Side-chain replacements in a minibinder against an MmcQ-like protein

The starting design is a 66-residue, three-helix minibinder that rests its first two helices against loops and strands of an MmcQ-like protein from Alteromonadales. Every structure and binding effect described here is computed, not measured.

Target sequence: MNYEELKAYLLAKPFATLDFPFGDDVSVFKVKNKMFALVGTRNNVMMINLKCDPDEAAALCDIYSAITPGYHMDKKHWISLYFDGSVADSETMRLIDNSFNLVISKLSKKEQLSIRLLNHVT

Starting design: MSNLSPKRQKQVREFLAFLKFMGVKLPPDELLAGFRSFEEANGGDEVFSEEELAAIKEALIEEQKQ

Predicted complex (target, then binder):
Amino acid sequence: MNYEELKAYLLAKPFATLDFPFGDDVSVFKVKNKMFALVGTRNNVMMINLKCDPDEAAALCDIYSAITPGYHMDKKHWISLYFDGSVADSETMRLIDNSFNLVISKLSKKEQLSIRLLNHVT
Amino acid sequence: MSNLSPKRQKQVREFLAFLKFMGVKLPPDELLAGFRSFEEANGGDEVFSEEELAAIKEALIEEQKQ
Repeated sequence: MNYEELKAYLLAKPFATLDFPFGDDVSVFKVKNKMFALVGTRNNVMMINLKCDPDEAAALCDIYSAITPGYHMDKKHWISLYFDGSVADSETMRLIDNSFNLVISKLSKKEQLSIRLLNHVT
Repeated sequence: MSNLSPKRQKQVREFLAFLKFMGVKLPPDELLAGFRSFEEANGGDEVFSEEELAAIKEALIEEQKQ
């Protein structure tokens, strides 16, 4: 999966936005102003940072050398997934969906309803 | 940093640790805006006084040099 394909998948999420608050080299994807994905490059390898359930994050890091612990913010857990070819696109998409769902689960009930209604109409 | 509450000091350190993790150094004139974006994404509606914002910006500039 290349950057343009990844960007298209991320922006297809309801209310997804893209901006660059940390410089042009880091693409920040938000839903209702909360981050659900950050895309950057390390050592010339594209990588994505995603929110992940802590128990699943530990299992993924054990299974995939391309998945490492991400940044931790006060009980929030992130993973880093490196696009080195070893992780299937379907697994990447599943992990993106999981990050998006984790983020929206913390939004207000009004905001969650708006997201659900948009999904049913579109 | 001594002009900031312990809470504000922690917020400054967490943002800079995040930037370091992402491999990013921001220009001095972008640090405060980046900090505010990071805090909004993680906490919501923090209110900062003008005095706090000035002290935060100075702390971000100085500490990123480390």

The binder's F15, F18, L19, L26 and F38 gather around target F22, a loop residue. Helix 1 also reaches target Y71, while helix 2 meets target P21, M35 and M73. Each variant is built from the parent, meaning the best design so far, and compared with it. Residues belong to the binder unless marked as the target's.

1. Q: F18 packs against target F22, L38 and Y71; F21 meets target R42, G70 and Y71; F38 touches target F22 and M73. What consequence do F18M, F21I and F38M have for binding? A: Predicted binding becomes much weaker. No reliable pose emerges. Removing three aromatic rings probably strips away too much packing surface, though their separate contributions are unknown.

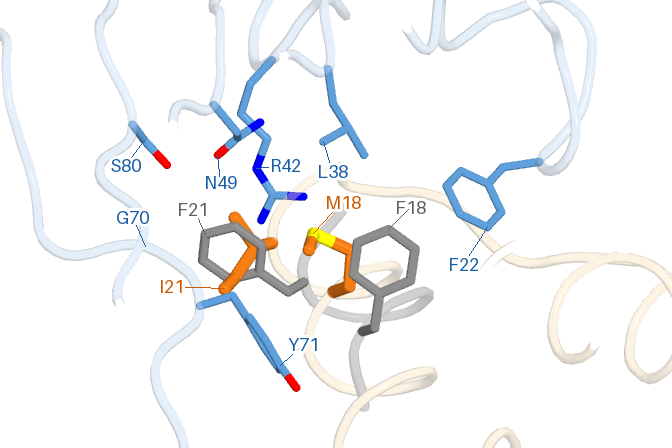
F21I and F18M near target F22, L38 and Y71, with old side chains gray, new ones orange and target residues blue. Each close-up shows one of several predicted models, with close polar atoms joined by dashes; the text counts only contacts that most of the models share.

2. Q: L26, in the loop after helix 1, leans on target F22. Rate L26Y: helps, hurts, or neutral? A: It is predicted to hurt badly. The binder cannot be placed with confidence. Tyrosine may be too bulky or polar for this spot.

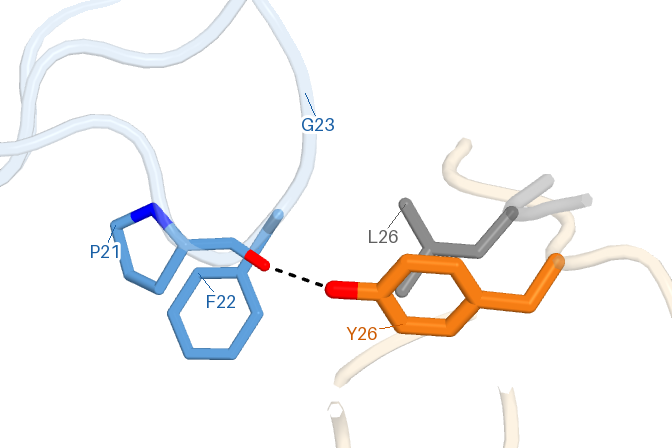
L26Y beside target P21, F22 and G23.

3. Q: F18, in helix 1, sits among target F22, L38 and Y71. Is F18Y harmful or helpful? A: Harmful, the prediction suggests. Y18 packs against target F22 and M73, leaving target L38 and Y71. A17 gains target H72, but E14, F21 and E40 each lose a contact. The added hydroxyl probably suits this greasy site poorly and displaces the ring.

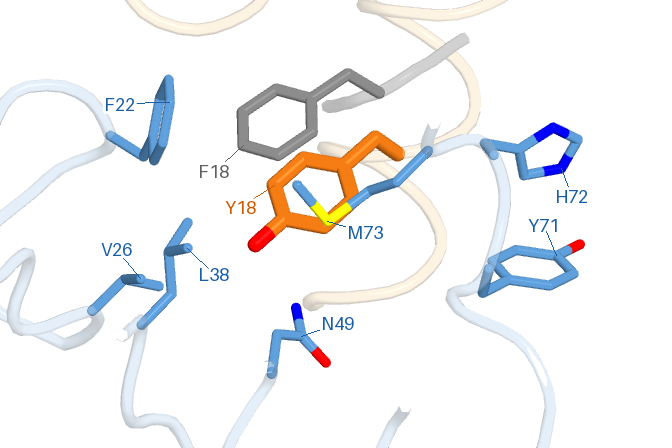
F18Y among target F22, L38, Y71 and M73.

4. Q: In helix 2, G34 grazes target P21 and F22, F38 rests on target F22 and M73, and A41 touches target M35. What do G34A, F38Y and A41D do to binding? A: Predicted binding becomes stronger, and this variant becomes the parent. A34 packs against target F22. Y38 keeps its packing and hydrogen-bonds to the backbone of target M73. D41 hydrogen-bonds to target K34, M35 and H72, while E40 loses contacts with target N33 and K34. The new bonds may contribute, but no replacement can be credited alone.

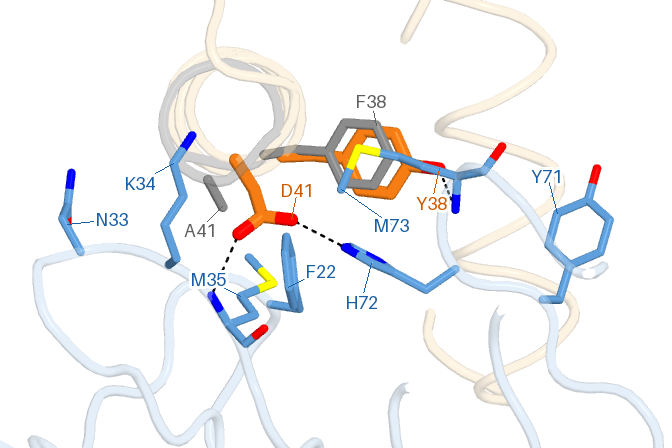
A41D and F38Y with target F22, K34, M35, H72 and M73.

5. Q: K57, in helix 3, has no lasting contact with the target. Rate K57R: helps, hurts, or neutral? A: About neutral in the prediction, so the parent keeps K57. R57 also stays off the interface, which probably explains the result. Elsewhere, D41 gains a salt bridge and a backbone hydrogen bond with target K76, without evident benefit.

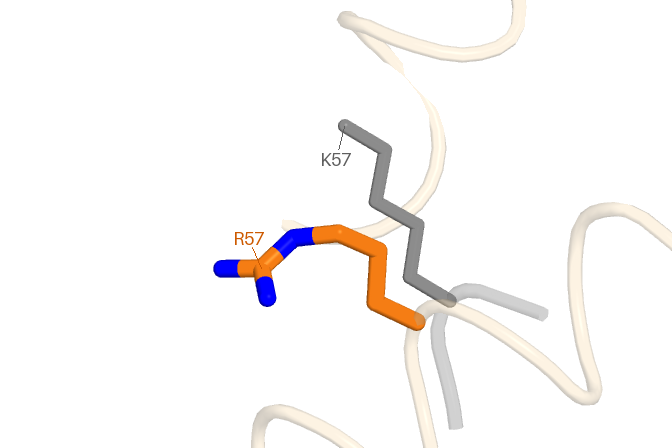
K57R, with no target residue near enough to draw.

6. Q: E14 brushes target Y71, F18 packs against target F22, L38 and Y71, and loop residue V24 grazes target F22 and V26. Are E14I, F18Y and V24S together harmful or helpful? A: Very harmful, as modelled. No dependable pose is found. F18Y, unfavorable alone, is a likely contributor, but the other two effects cannot be separated.

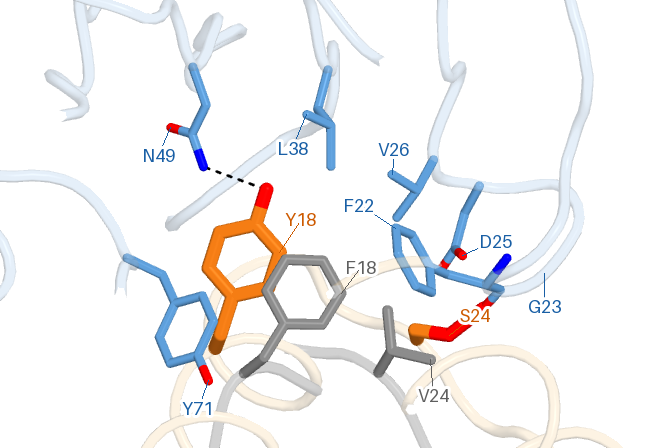
F18Y and V24S near target F22, V26, L38 and Y71.

7. Q: The F18 ring contacts target F22, L38 and Y71. What consequence does F18L have for binding? A: Computed binding becomes much weaker. The binder's placement is uncertain. Leucine is also hydrophobic, so the site seems to need phenylalanine's size and flat shape, without tyrosine's hydroxyl.

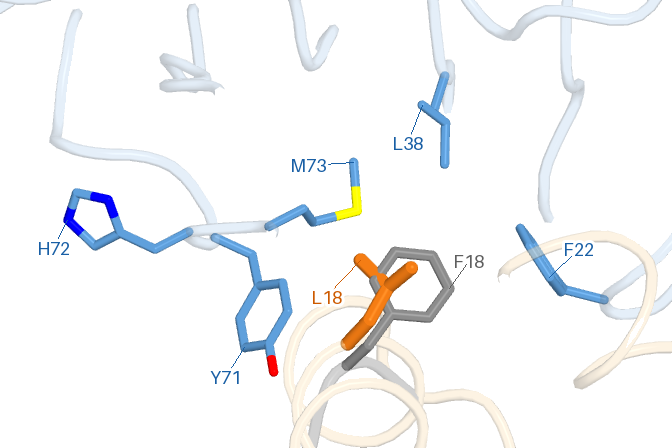
F18L among target F22, L38 and Y71.

8. Q: V24 lightly touches target F22 and V26. Rate V24E: helps, hurts, or neutral? A: It hurts greatly in the prediction. E24 lands near target D25, F18 loses target Y71, and D41 loses its backbone hydrogen bond to target K34. Repulsion between the neighboring negative charges is the likely cause.

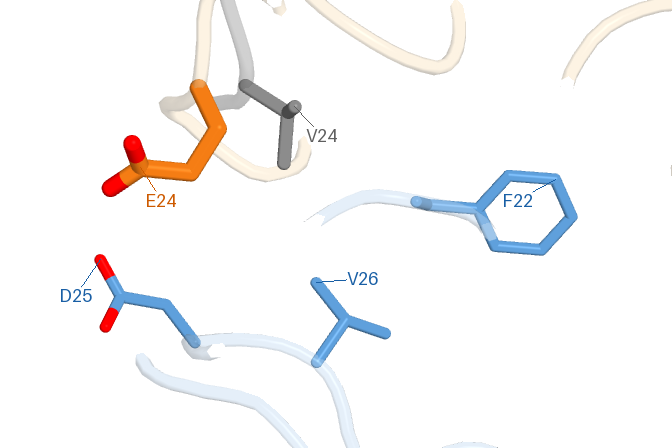
V24E beside target F22, D25 and V26.

9. Q: V24 grazes target F22 and V26, and S37 skims target P21, K30 and M35. Y38 packs against target F22 and M73, hydrogen-bonding to the latter's backbone. Are V24E, S37E and Y38F harmful or helpful? A: Very harmful, by the prediction. No trustworthy pose results. V24E was costly alone and may suffice; the second acid and the lost hydroxyl cannot be judged separately.

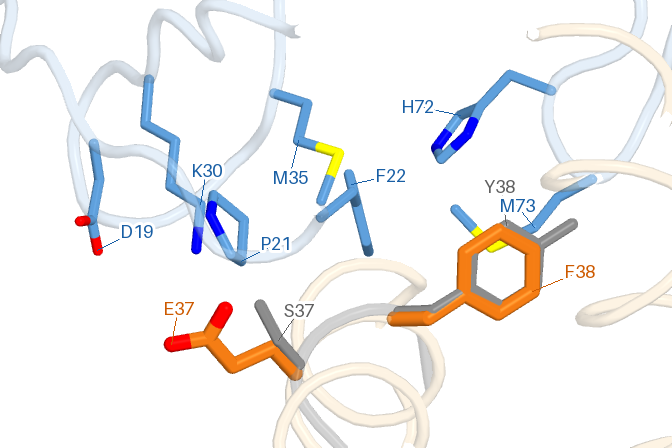
Y38F and S37E, laid onto the parent's pose, near target P21, F22, K30 and M73.

10. Q: S37, in helix 2, only skims target P21, K30 and M35. What does S37V do to binding? A: Binding is predicted to strengthen, and V37 is carried forward. Valine packs against target P21. Its branched hydrocarbon probably suits the proline ring better than serine's small polar group does.

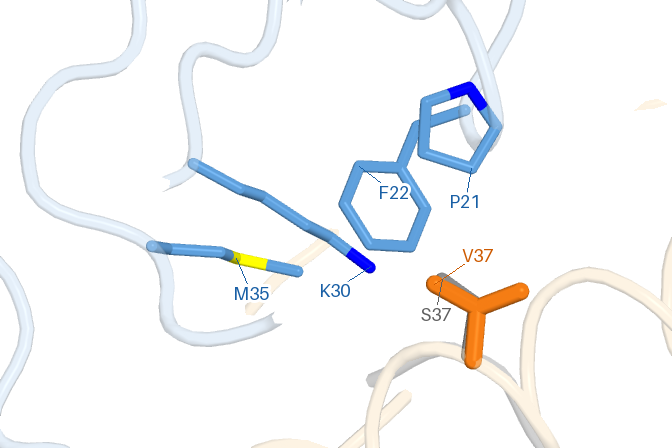
S37V with target P21, F22, K30 and M35.

11. Q: F21, in helix 1, lies against target G70 and Y71. Rate F21D: helps, hurts, or neutral? A: It is predicted to hurt severely. D21 forms a salt bridge and a backbone hydrogen bond with target R42, but the ring's packing disappears and A17 loses target Y71. The charge pair apparently cannot repay the lost aromatic surface.

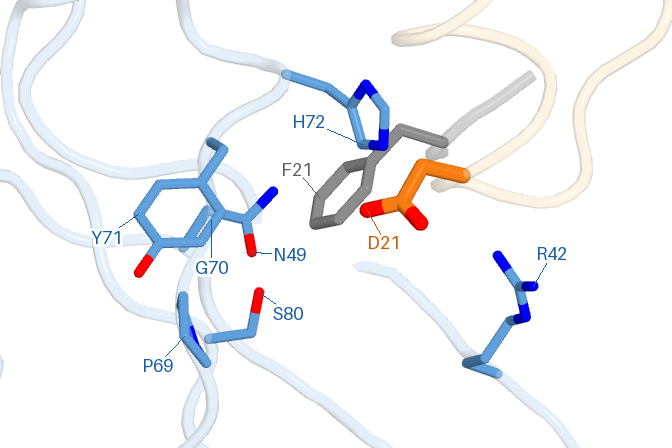
F21D near target R42, G70 and Y71.

12. Q: F21 covers target G70 and Y71, V24 grazes target F22 and V26, and A33 in helix 2 makes no steady contact. Are F21D, V24S and A33Y harmful or helpful? A: Very harmful, as computed. The binder shifts. D21 hydrogen-bonds to target Y71 and H72, S24 bonds to the backbone of target F22, and Y33 brushes target D19 and P21. F18 loses target Y71, and Y38 stops packing against target M73. F21D, damaging alone, is the likeliest cause.

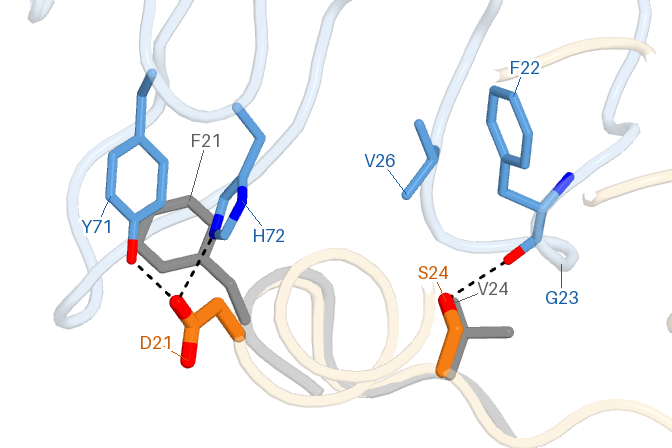
F21D and V24S near target F22, Y71 and H72, with the parent laid onto the new pose.

13. Q: L26 touches target F22, Y38 touches target F22 and M73, and D41 hydrogen-bonds to target K34 and M35. What consequence do L26I, Y38V and D41V have for binding? A: Predicted binding becomes far weaker. The complex has no convincing arrangement. Losing the ring at 38 may leave a gap beside target F22, though the other replacements could share the blame.

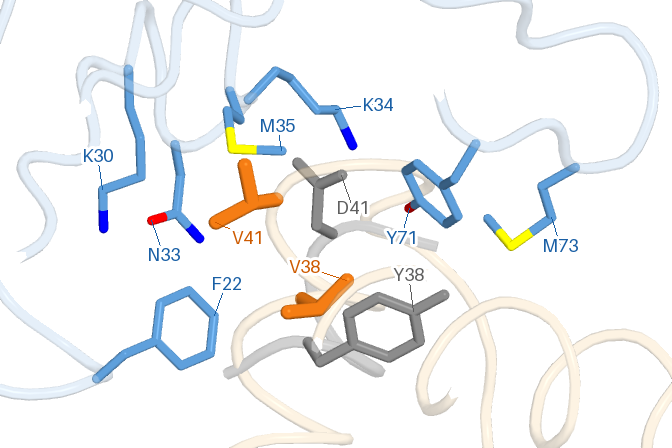
D41V and Y38V near target F22, K34, M35 and M73.

14. Q: F18, L26 and A34 all press on target F22, and F18 also meets target L38 and Y71. Rate F18Y, L26F and A34I together: helps, hurts, or neutral? A: The set hurts badly, as modelled. The pose is left unresolved. Three larger side chains plausibly crowd target F22, and F18Y is already unfavorable alone.

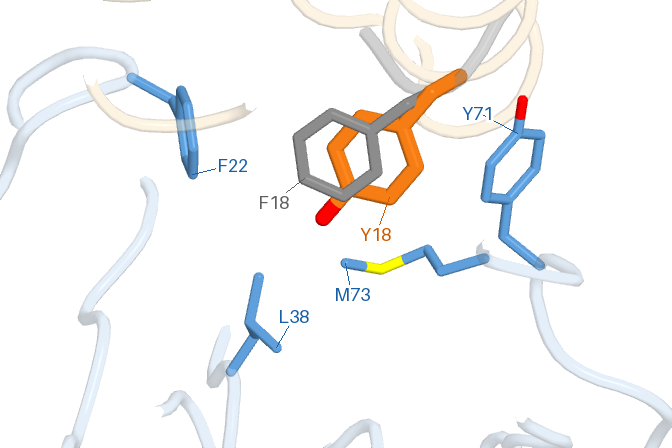
F18Y, laid onto the parent's pose, among target F22, L38, Y71 and M73.

15. Q: V24 grazes target F22 and V26, A34 packs against target F22, and D41 hydrogen-bonds to target K34 and M35. Are V24S, A34G and D41A harmful or helpful? A: Helpful, the prediction suggests, and this variant becomes the parent. S24 hydrogen-bonds to the backbone of target F22, while G34 only brushes target P21 and F22. A41 touches target M35 and makes a backbone hydrogen bond to target W78. F21 trades target G70 for target R42 and H72, V37 gains target F22, and A17 and F18 lose target Y71. Smaller side chains may let the binder settle differently, though none is tested alone. Positions 34 and 41 have regained their starting residues, so A34 and D41 appear dispensable.

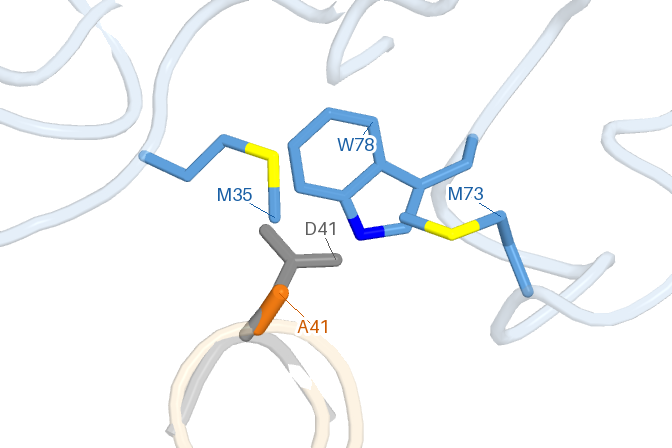
D41A near target M35, M73 and W78, with the previous parent laid onto the new pose.

16. Q: F18 now contacts target F22, L38, H72 and M73; F21 meets target R42, Y71 and H72; L26 touches target F22. What do F18M, F21L and L26R do to binding? A: Computed binding becomes much weaker. M18 keeps only target F22 and H72, L21 keeps only target H72, and R26 lies along target F22 and G23. Losing two rings and placing a charge beside the hydrophobic cluster may both cost.

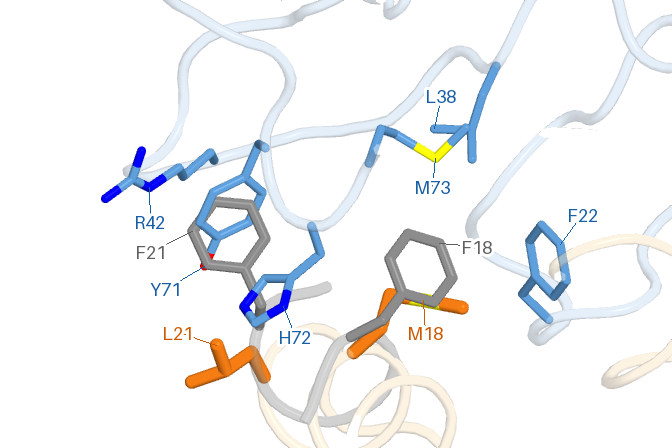
F18M and F21L among target F22, L38, R42, Y71 and H72.

17. Q: K20 in helix 1 and P28 in helix 2 lack steady target contacts, while F21 packs against target R42, Y71 and H72. Rate K20R, F21D and P28D together: helps, hurts, or neutral? A: The set is predicted to hurt greatly. No reliable placement emerges. F21D probably accounts for much of this, given its effect alone.

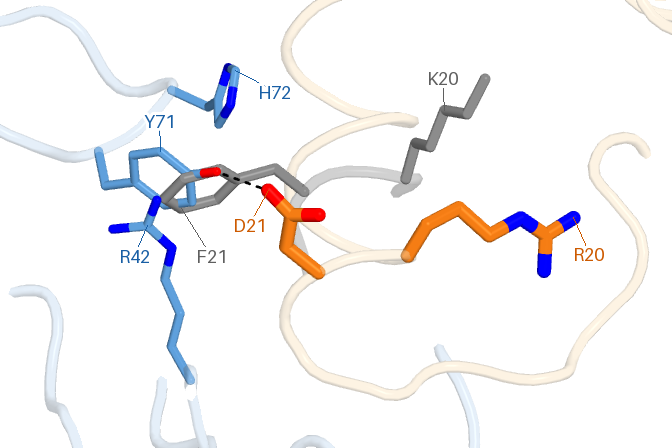
F21D and K20R with target R42, Y71 and H72.

The best design is variant 15, which differs from the start by V24S, S37V and F38Y. It is predicted to bind far better than the start, with a confidently modelled interface.

Final design: MSNLSPKRQKQVREFLAFLKFMGSKLPPDELLAGFRVYEEANGGDEVFSEEELAAIKEALIEEQKQ

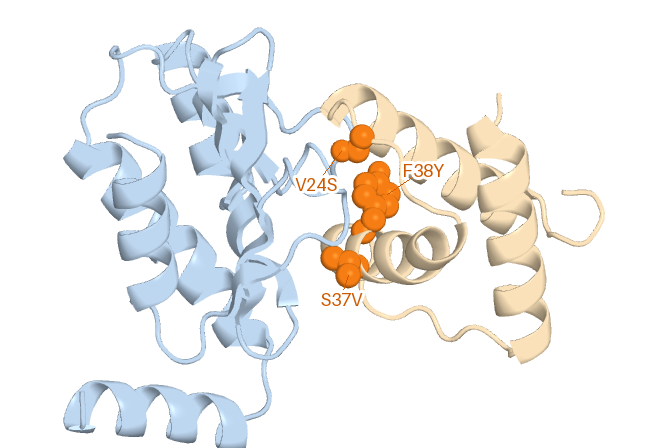
The final complex, with the target pale blue, the binder pale orange, and V24S, S37V and F38Y as orange spheres.

The predictions favor a hydrophobic cradle around target F22, built from F15, F18, L19, L26, V37 and Y38. Position 18 does best with phenylalanine, 26 with leucine, and 37 with valine against target P21. Position 21 favors an aromatic ring against target R42, Y71 and H72. S24 and Y38 add hydrogen bonds to the target's backbone, and small residues serve at 34 and 41, although these preferences rest on combined replacements. The predictions disfavor removing the ring at 18 or adding a hydroxyl to it, placing a bulky aromatic at 26, putting an acid at 24 near target D25, and trading the ring at 21 for a salt bridge.